Client: Which surface of the target does this nanobody cover?

Consultant: A patch of helices and neighbouring strands on an acyl-CoA thioester hydrolase from Alphaproteobacteria. All structures and binding effects here are computed, not measured.

Client: The target sequence is: MTGPVSFETARLTRRVAQPGDIDALGHVNNAVYVTWVQDAGVEHWFAVAPDAVKARVHWVCLRHEVDYREPVLEGEEVEVRTWLGRVSGPRFDRHVDVRKPGAKRFSCRAVTTWLMLESATGRPLRVGDDVLEAFGLVPSGHRV

The starting binder, numbered sequentially rather than by an antibody scheme, is: EVQLVESGGGLVQAGGSLRLSCVASGINGRLKFVAWYRQPPGNERDWVATIYGSLEFYADSVKGRFTVSRDNAKNTLYLQMNSLEPEDTATYYCWDNNFPIWGQGTLVTVSS

This is the structural model for those sequences.
Amino acid sequence: MTGPVSFETARLTRRVAQPGDIDALGHVNNAVYVTWVQDAGVEHWFAVAPDAVKARVHWVCLRHEVDYREPVLEGEEVEVRTWLGRVSGPRFDRHVDVRKPGAKRFSCRAVTTWLMLESATGRPLRVGDDVLEAFGLVPSGHRV
Amino acid sequence: EVQLVESGGGLVQAGGSLRLSCVASGINGRLKFVAWYRQPPGNERDWVATIYGSLEFYADSVKGRFTVSRDNAKNTLYLQMNSLEPEDTATYYCWDNNFPIWGQGTLVTVSS
């Protein structure tokens, strides 16, 4: 199993705070962090999911739980780490940690509940082994 | 009421280009997480491309040839298809992730 399941194994991407991300108080707007959180999850799915799986299922966000700590200023780089959490039927939790390189404290940390839907019907669909394999959470062709 | 209407399909020779449009009614400014799919004759529906905010994703079979884009002021999703191949022959559908509805489709036929 090679999929990201912890901060230490997280899928890492980087962003630079743009002028448009900055609020009247001079730091990244809290709503912008939510956009970065969603982008990380969407990017990960489309990077690893086979085309056949992308044809059959899609995801909608049910809930973001977000904590804010260290502000990020215009032009600052952040590390965006994402990893997977609990699977519960059609729901899949995703973690995101946003922090400046080398920082001991996060700027934003989130847990997002994603709901998997069958694209043809729009109905919730239990997360199966094909999805877990795509994320590297189970071996190909095996169940645990 | 929300409706998606695809257009721009037709008959084109291999190597040619087409631009498909998908116009949404009833959801002004809501085309933030939308996709193109296609269904070849007698086959299953395939994923083609997705646009999400500023991010674009493409199936391997169309990378470098197809481009997805969006005009939020017109509630319109576009698919620019270049270097078309006979294997691209299909009915093309647009689809909205936030309200999982399908359009009626537009037929693209690529002749050799």

Binder F33, in CDR1, has no assignable contacts, because the starting design has no reliable placement. True or false: F33M would outperform the start.

Consultant: True, predicted binding is far better. M33 rests against target V42 and F46, perhaps because its flexible side chain adapts to that hydrophobic patch. This mutant becomes the baseline for further changes.

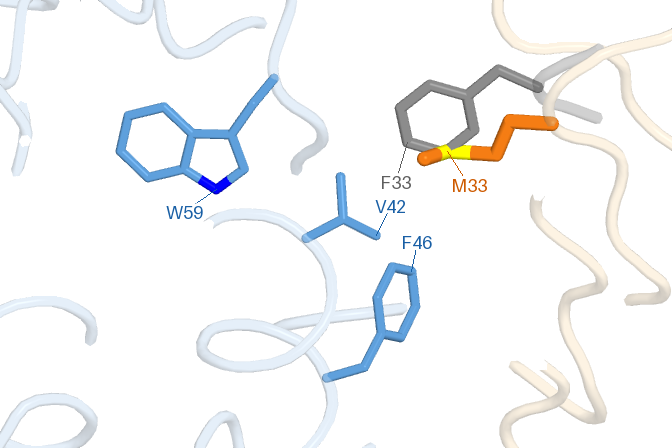
F33M, with the old side chain gray, the new one orange, and target V42, F46 and W59 blue. Here and below, any dashes link polar atoms that lie close in one sampled model; the text follows the consensus of the predictions, so the two can differ.

Client: Binder M33 contacts target V42 and F46, F57 contacts both plus E43, and N97 grazes target H58, W59 and V60. Would M33F+F57I+N97T strengthen binding?

Consultant: No, it is predicted to weaken greatly, leaving no dependable pose. Restoring F33 may be enough to explain that.

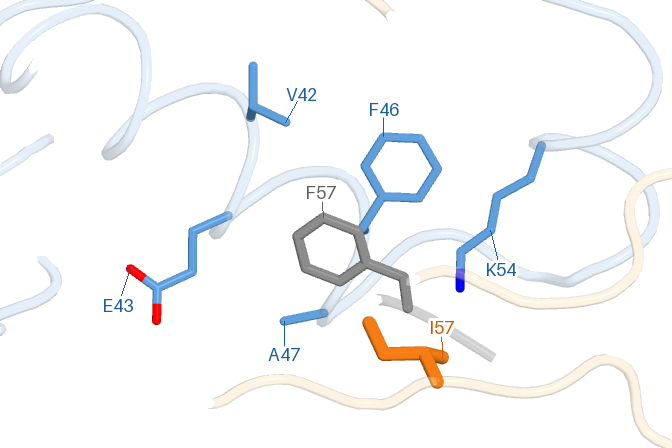
F57I with target V42, E43 and F46.

Client: Binder Y52, in CDR2, hydrogen-bonds to target Q38 and D39 and lies against D39 and V42. Does Y52F sacrifice binding strength?

Consultant: No, predicted strength is preserved. F52 contacts target Q38 and V42, while binder L55 gains target D39. The ring seems to matter more than the hydroxyl. The baseline keeps Y52.

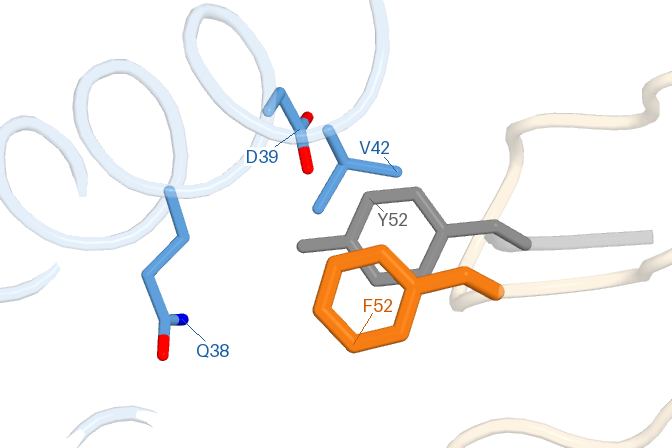
Y52F with target Q38, D39 and V42.

Client: Binder T50 meets target F46, L55 brushes target E43, and F57 covers both plus V42. With T50I+L55K+F57Y, do we lose affinity?

Consultant: Yes, predicted affinity falls steeply, and the binder's placement becomes uncertain. None of these CDR2 mutations can be blamed individually.

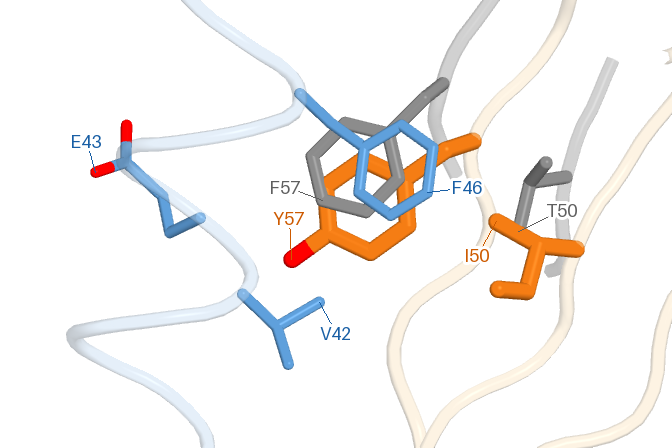
T50I+F57Y with target V42, E43 and F46.

Client: Binder L55 and F57 face the target helix around E43, while N97, in CDR3, skims the strand around target W59. Tell me whether L55I+F57Q+N97V affects binding.

Consultant: It seems to: modelled binding weakens sharply, with no convincing pose. Losing the ring at 57 is one possible cause among several.

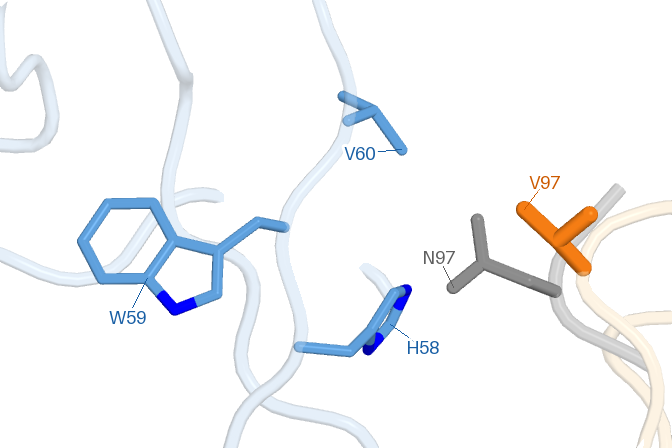
N97V laid onto the earlier design's pose, with target H58, W59 and V60.

Client: Binder K32, in CDR1, only just reaches target T35. Is K32S worth pursuing for binding?

Consultant: No, it is predicted to bind worse. S32 makes no lasting contact, and binder Y52 loses its hydrogen bond and packing with target D39. Y52F loses those harmlessly, so the contacts don't fully explain this.

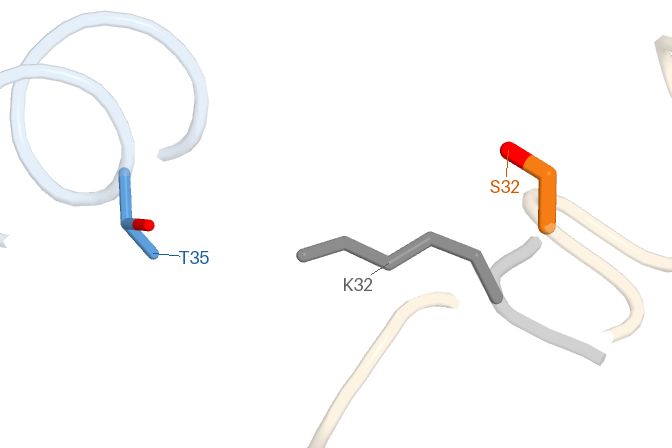
K32S with target T35.

Client: Binder Y52 engages target Q38, D39 and V42. True or false: Y52I would outperform the baseline.

Consultant: False, it is expected to underperform badly, with no trustworthy pose. A branched aliphatic side chain apparently cannot replace a flat ring here.

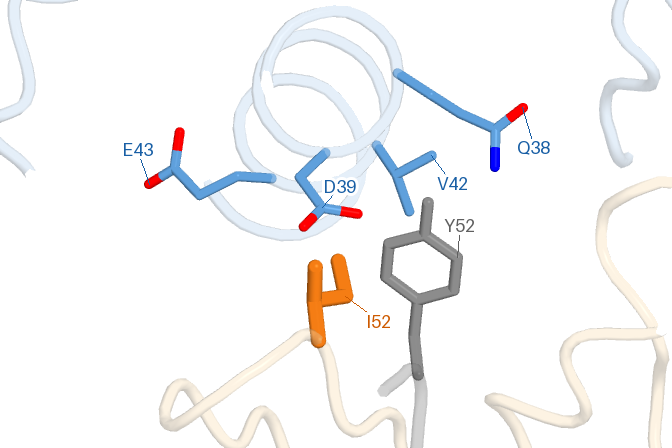
Y52I with target Q38, D39 and V42.

Client: If that same tyrosine, bonded to target Q38 and D39, underwent Y52E, would binding get stronger?

Consultant: No, computed binding is far weaker, and no clear pose emerges. Glutamate removes the ring and probably brings negative charge near target D39.

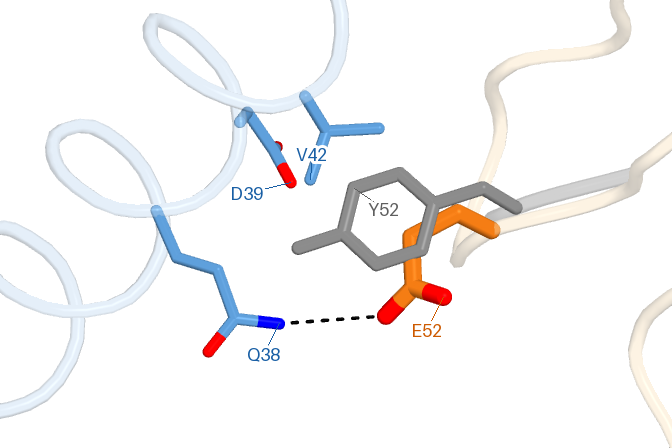
Y52E with target Q38, D39 and V42.

Client: Binder T50 sits against target F46. Does T50G sacrifice binding strength?

Consultant: Yes, much of the predicted strength goes, along with a defined pose. Glycine offers target F46 no side chain and may also loosen the binder's backbone.

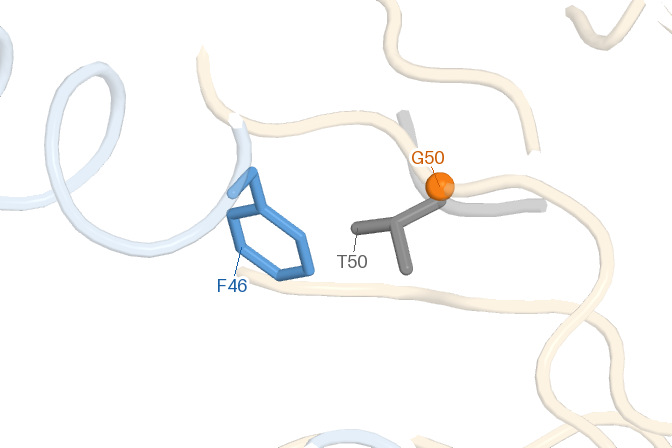
T50G with target F46.

Client: Binder F57 spans target V42, E43 and F46. If we make F57S, do we lose affinity?

Consultant: Yes, modelled affinity drops heavily, and the mutant cannot be placed reliably. Small, polar serine presumably leaves that largely hydrophobic surface uncovered.

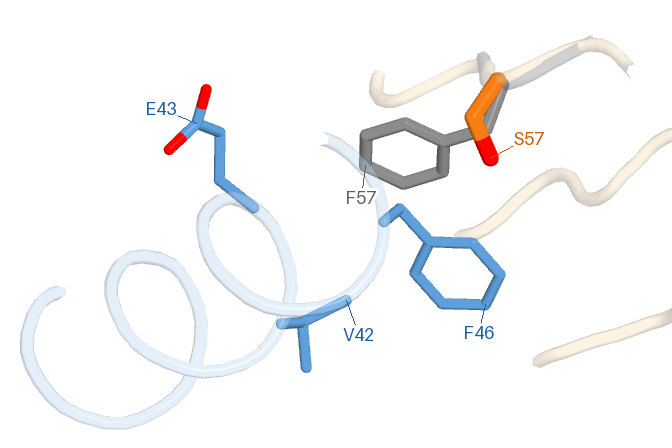
F57S laid onto the earlier design's pose, with target V42, E43 and F46.

Client: Binder L55 makes only glancing contact with target E43. Tell me whether L55N affects binding.

Consultant: It seems to: predicted binding weakens greatly, with no settled pose. So light a contact hardly explains that, though the position may need hydrophobic bulk.

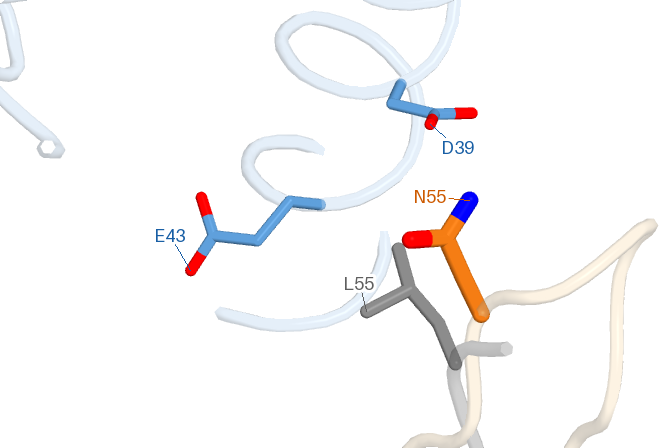
L55N with target D39 and E43.

Client: Staying with that leucine at the edge of target E43, is L55F worth pursuing?

Consultant: Yes, it is predicted to bind far better. F55 lies against target D39 and E43, where its broad ring plausibly covers the carbon portions of the acidic side chains. L55F joins the baseline.

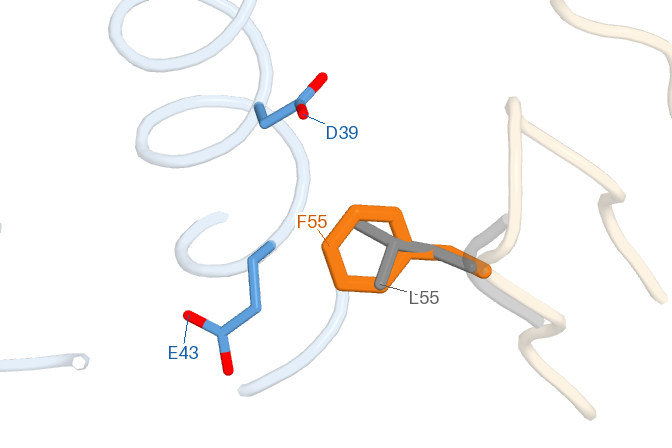
L55F with target D39 and E43.

Client: Binder M33 now contacts target V42, while N98 and F99 in CDR3 make no consistent contact. True or false: M33Y+N98P+F99H would outperform the baseline.

Consultant: False, predicted binding is far worse. Y33 merely grazes target F46 and W59, P98 brushes target V60, and H99 finds no steady partner. Binder P100 gains target G122, but F55 loses target E43, and N97 loses the baseline's hydrogen bond to the target W59 backbone. Proline may reshape CDR3, though its effect isn't isolated.

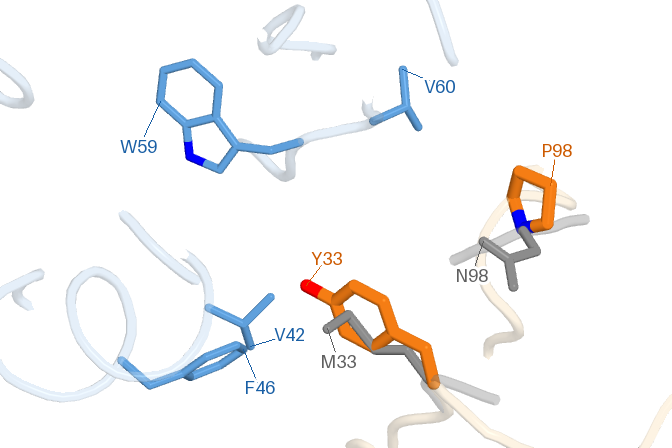
M33Y+N98P with target V42, F46, W59 and V60.

Client: Binder M33 meets target V42, F57 meets target V42 and F46, and P100 in CDR3 skims target H58. Would M33W+F57Y+P100L strengthen binding?

Consultant: Yes, it is predicted to get stronger. W33 contacts target V42 and W114, Y57 keeps target F46, and L100 reaches target V60 and L117. Target H58 gains a hydrogen bond from binder Y37 and packing from binder W102. Meanwhile Y37 leaves target A55, and F55 leaves target D39 and E43. Broader hydrophobic coverage of the strands probably outweighs those losses, but no single mutation can take the credit. All three enter the baseline.

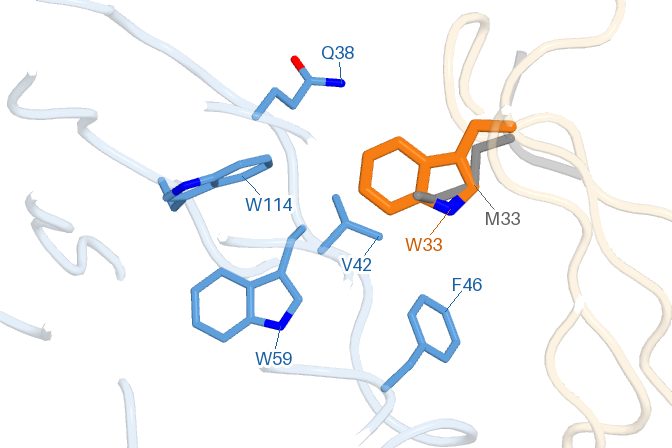
M33W with target V42, F46 and W114.

Client: Binder Y57 rests on target F46. Does Y57F sacrifice binding strength?

Consultant: No, computed strength is about the same. F57 keeps that contact, suggesting the hydroxyl contributes little to the preceding gain. The baseline retains Y57.

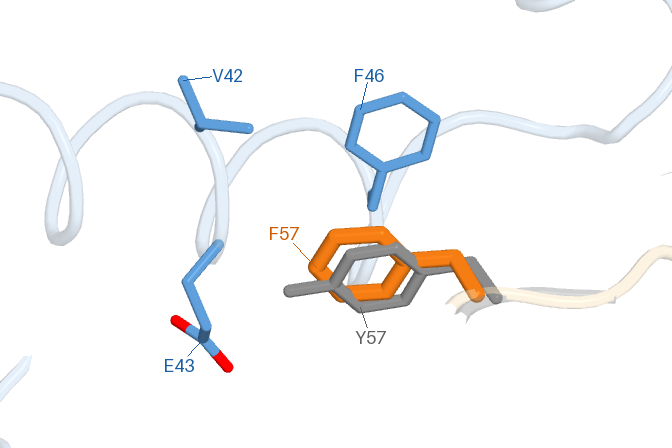
Y57F with target V42, E43 and F46.

Client: Binder T50 contacts target F46, A59 grazes target D51, and N97 hydrogen-bonds to the target W59 backbone. With T50D+A59G+N97G, do we lose affinity?

Consultant: Yes, predicted affinity falls sharply, and no credible pose remains. A charge beside target F46, a lost hydrogen bond and added flexibility could each contribute.

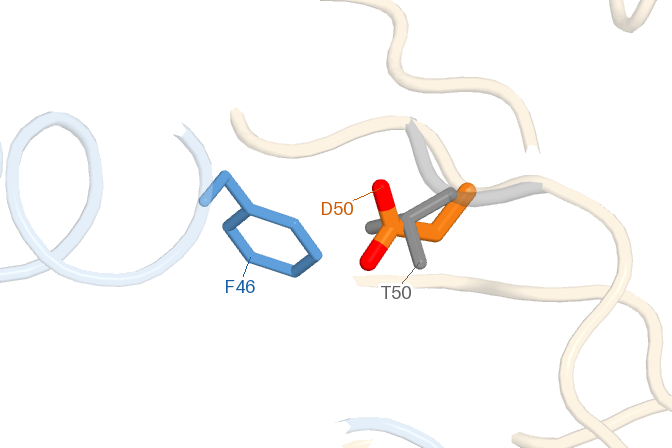
T50D laid onto the earlier design's pose, with target F46.

Client: Binder Y57 lies on target F46, W95 on target H58, and L100 on target V60 and L117. Tell me whether Y57N+W95R+L100G affects binding.

Consultant: It seems to: modelled binding is far weaker, with no reliable placement. Stripping hydrophobic packing from both helix and strands is the likely reason.

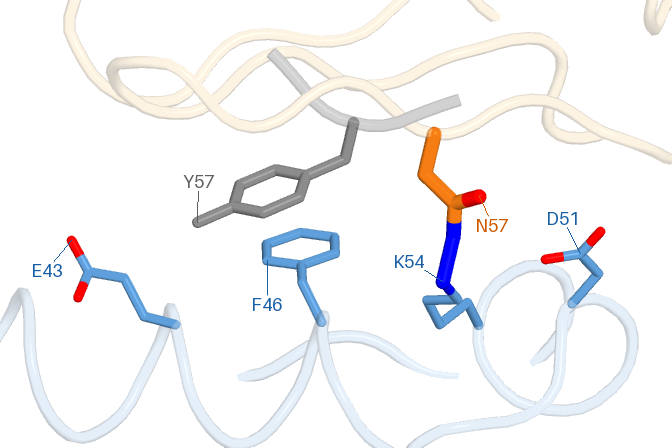
Y57N with target E43, F46, D51 and K54.

Client: Which design comes out best overall?

Consultant: The one carrying F33W+L55F+F57Y+P100L, with a confidently modelled interface and far better predicted binding than the start: EVQLVESGGGLVQAGGSLRLSCVASGINGRLKWVAWYRQPPGNERDWVATIYGSFEYYADSVKGRFTVSRDNAKNTLYLQMNSLEPEDTATYYCWDNNFLIWGQGTLVTVSS

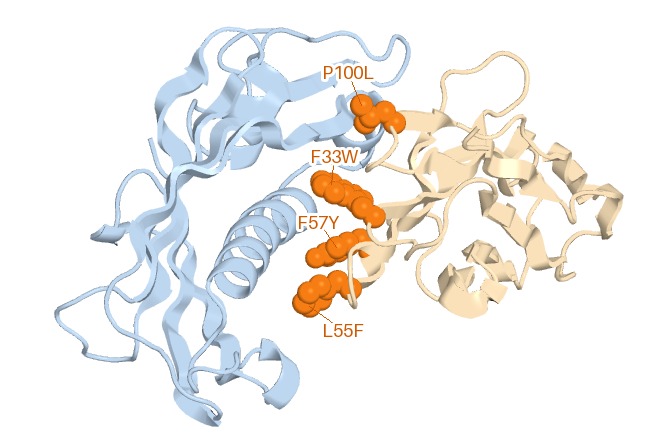
The whole final complex, with the target pale blue, the binder pale orange, and side chains that differ from the start as orange spheres.

Client: What does this target want from a binder?

Consultant: Against the target helix from Q38 to F46, the predictions favor tyrosine or phenylalanine at binder positions 52 and 57, and threonine at 50. Position 33 does well with methionine, or with tryptophan alongside Y57 and L100, yet poorly with phenylalanine, so size alone is no guide. Phenylalanine is favored at 55, although its contacts don't persist in the final design.

On the strands, they favor hydrophobic binder L100 against target V60 and L117, N97 bonding to the target W59 backbone, and aromatic binder Y37, W95 and W102 around target H58. Binder framework W47 covers target F46, D51, K54 and A55. These roles rest on modelled contacts rather than single mutations.

The predictions argue against removing the rings at 52 or 57, and against glycine at 50, asparagine at 55 or serine at 32. Even a residue that scarcely reaches the target can be costly to replace.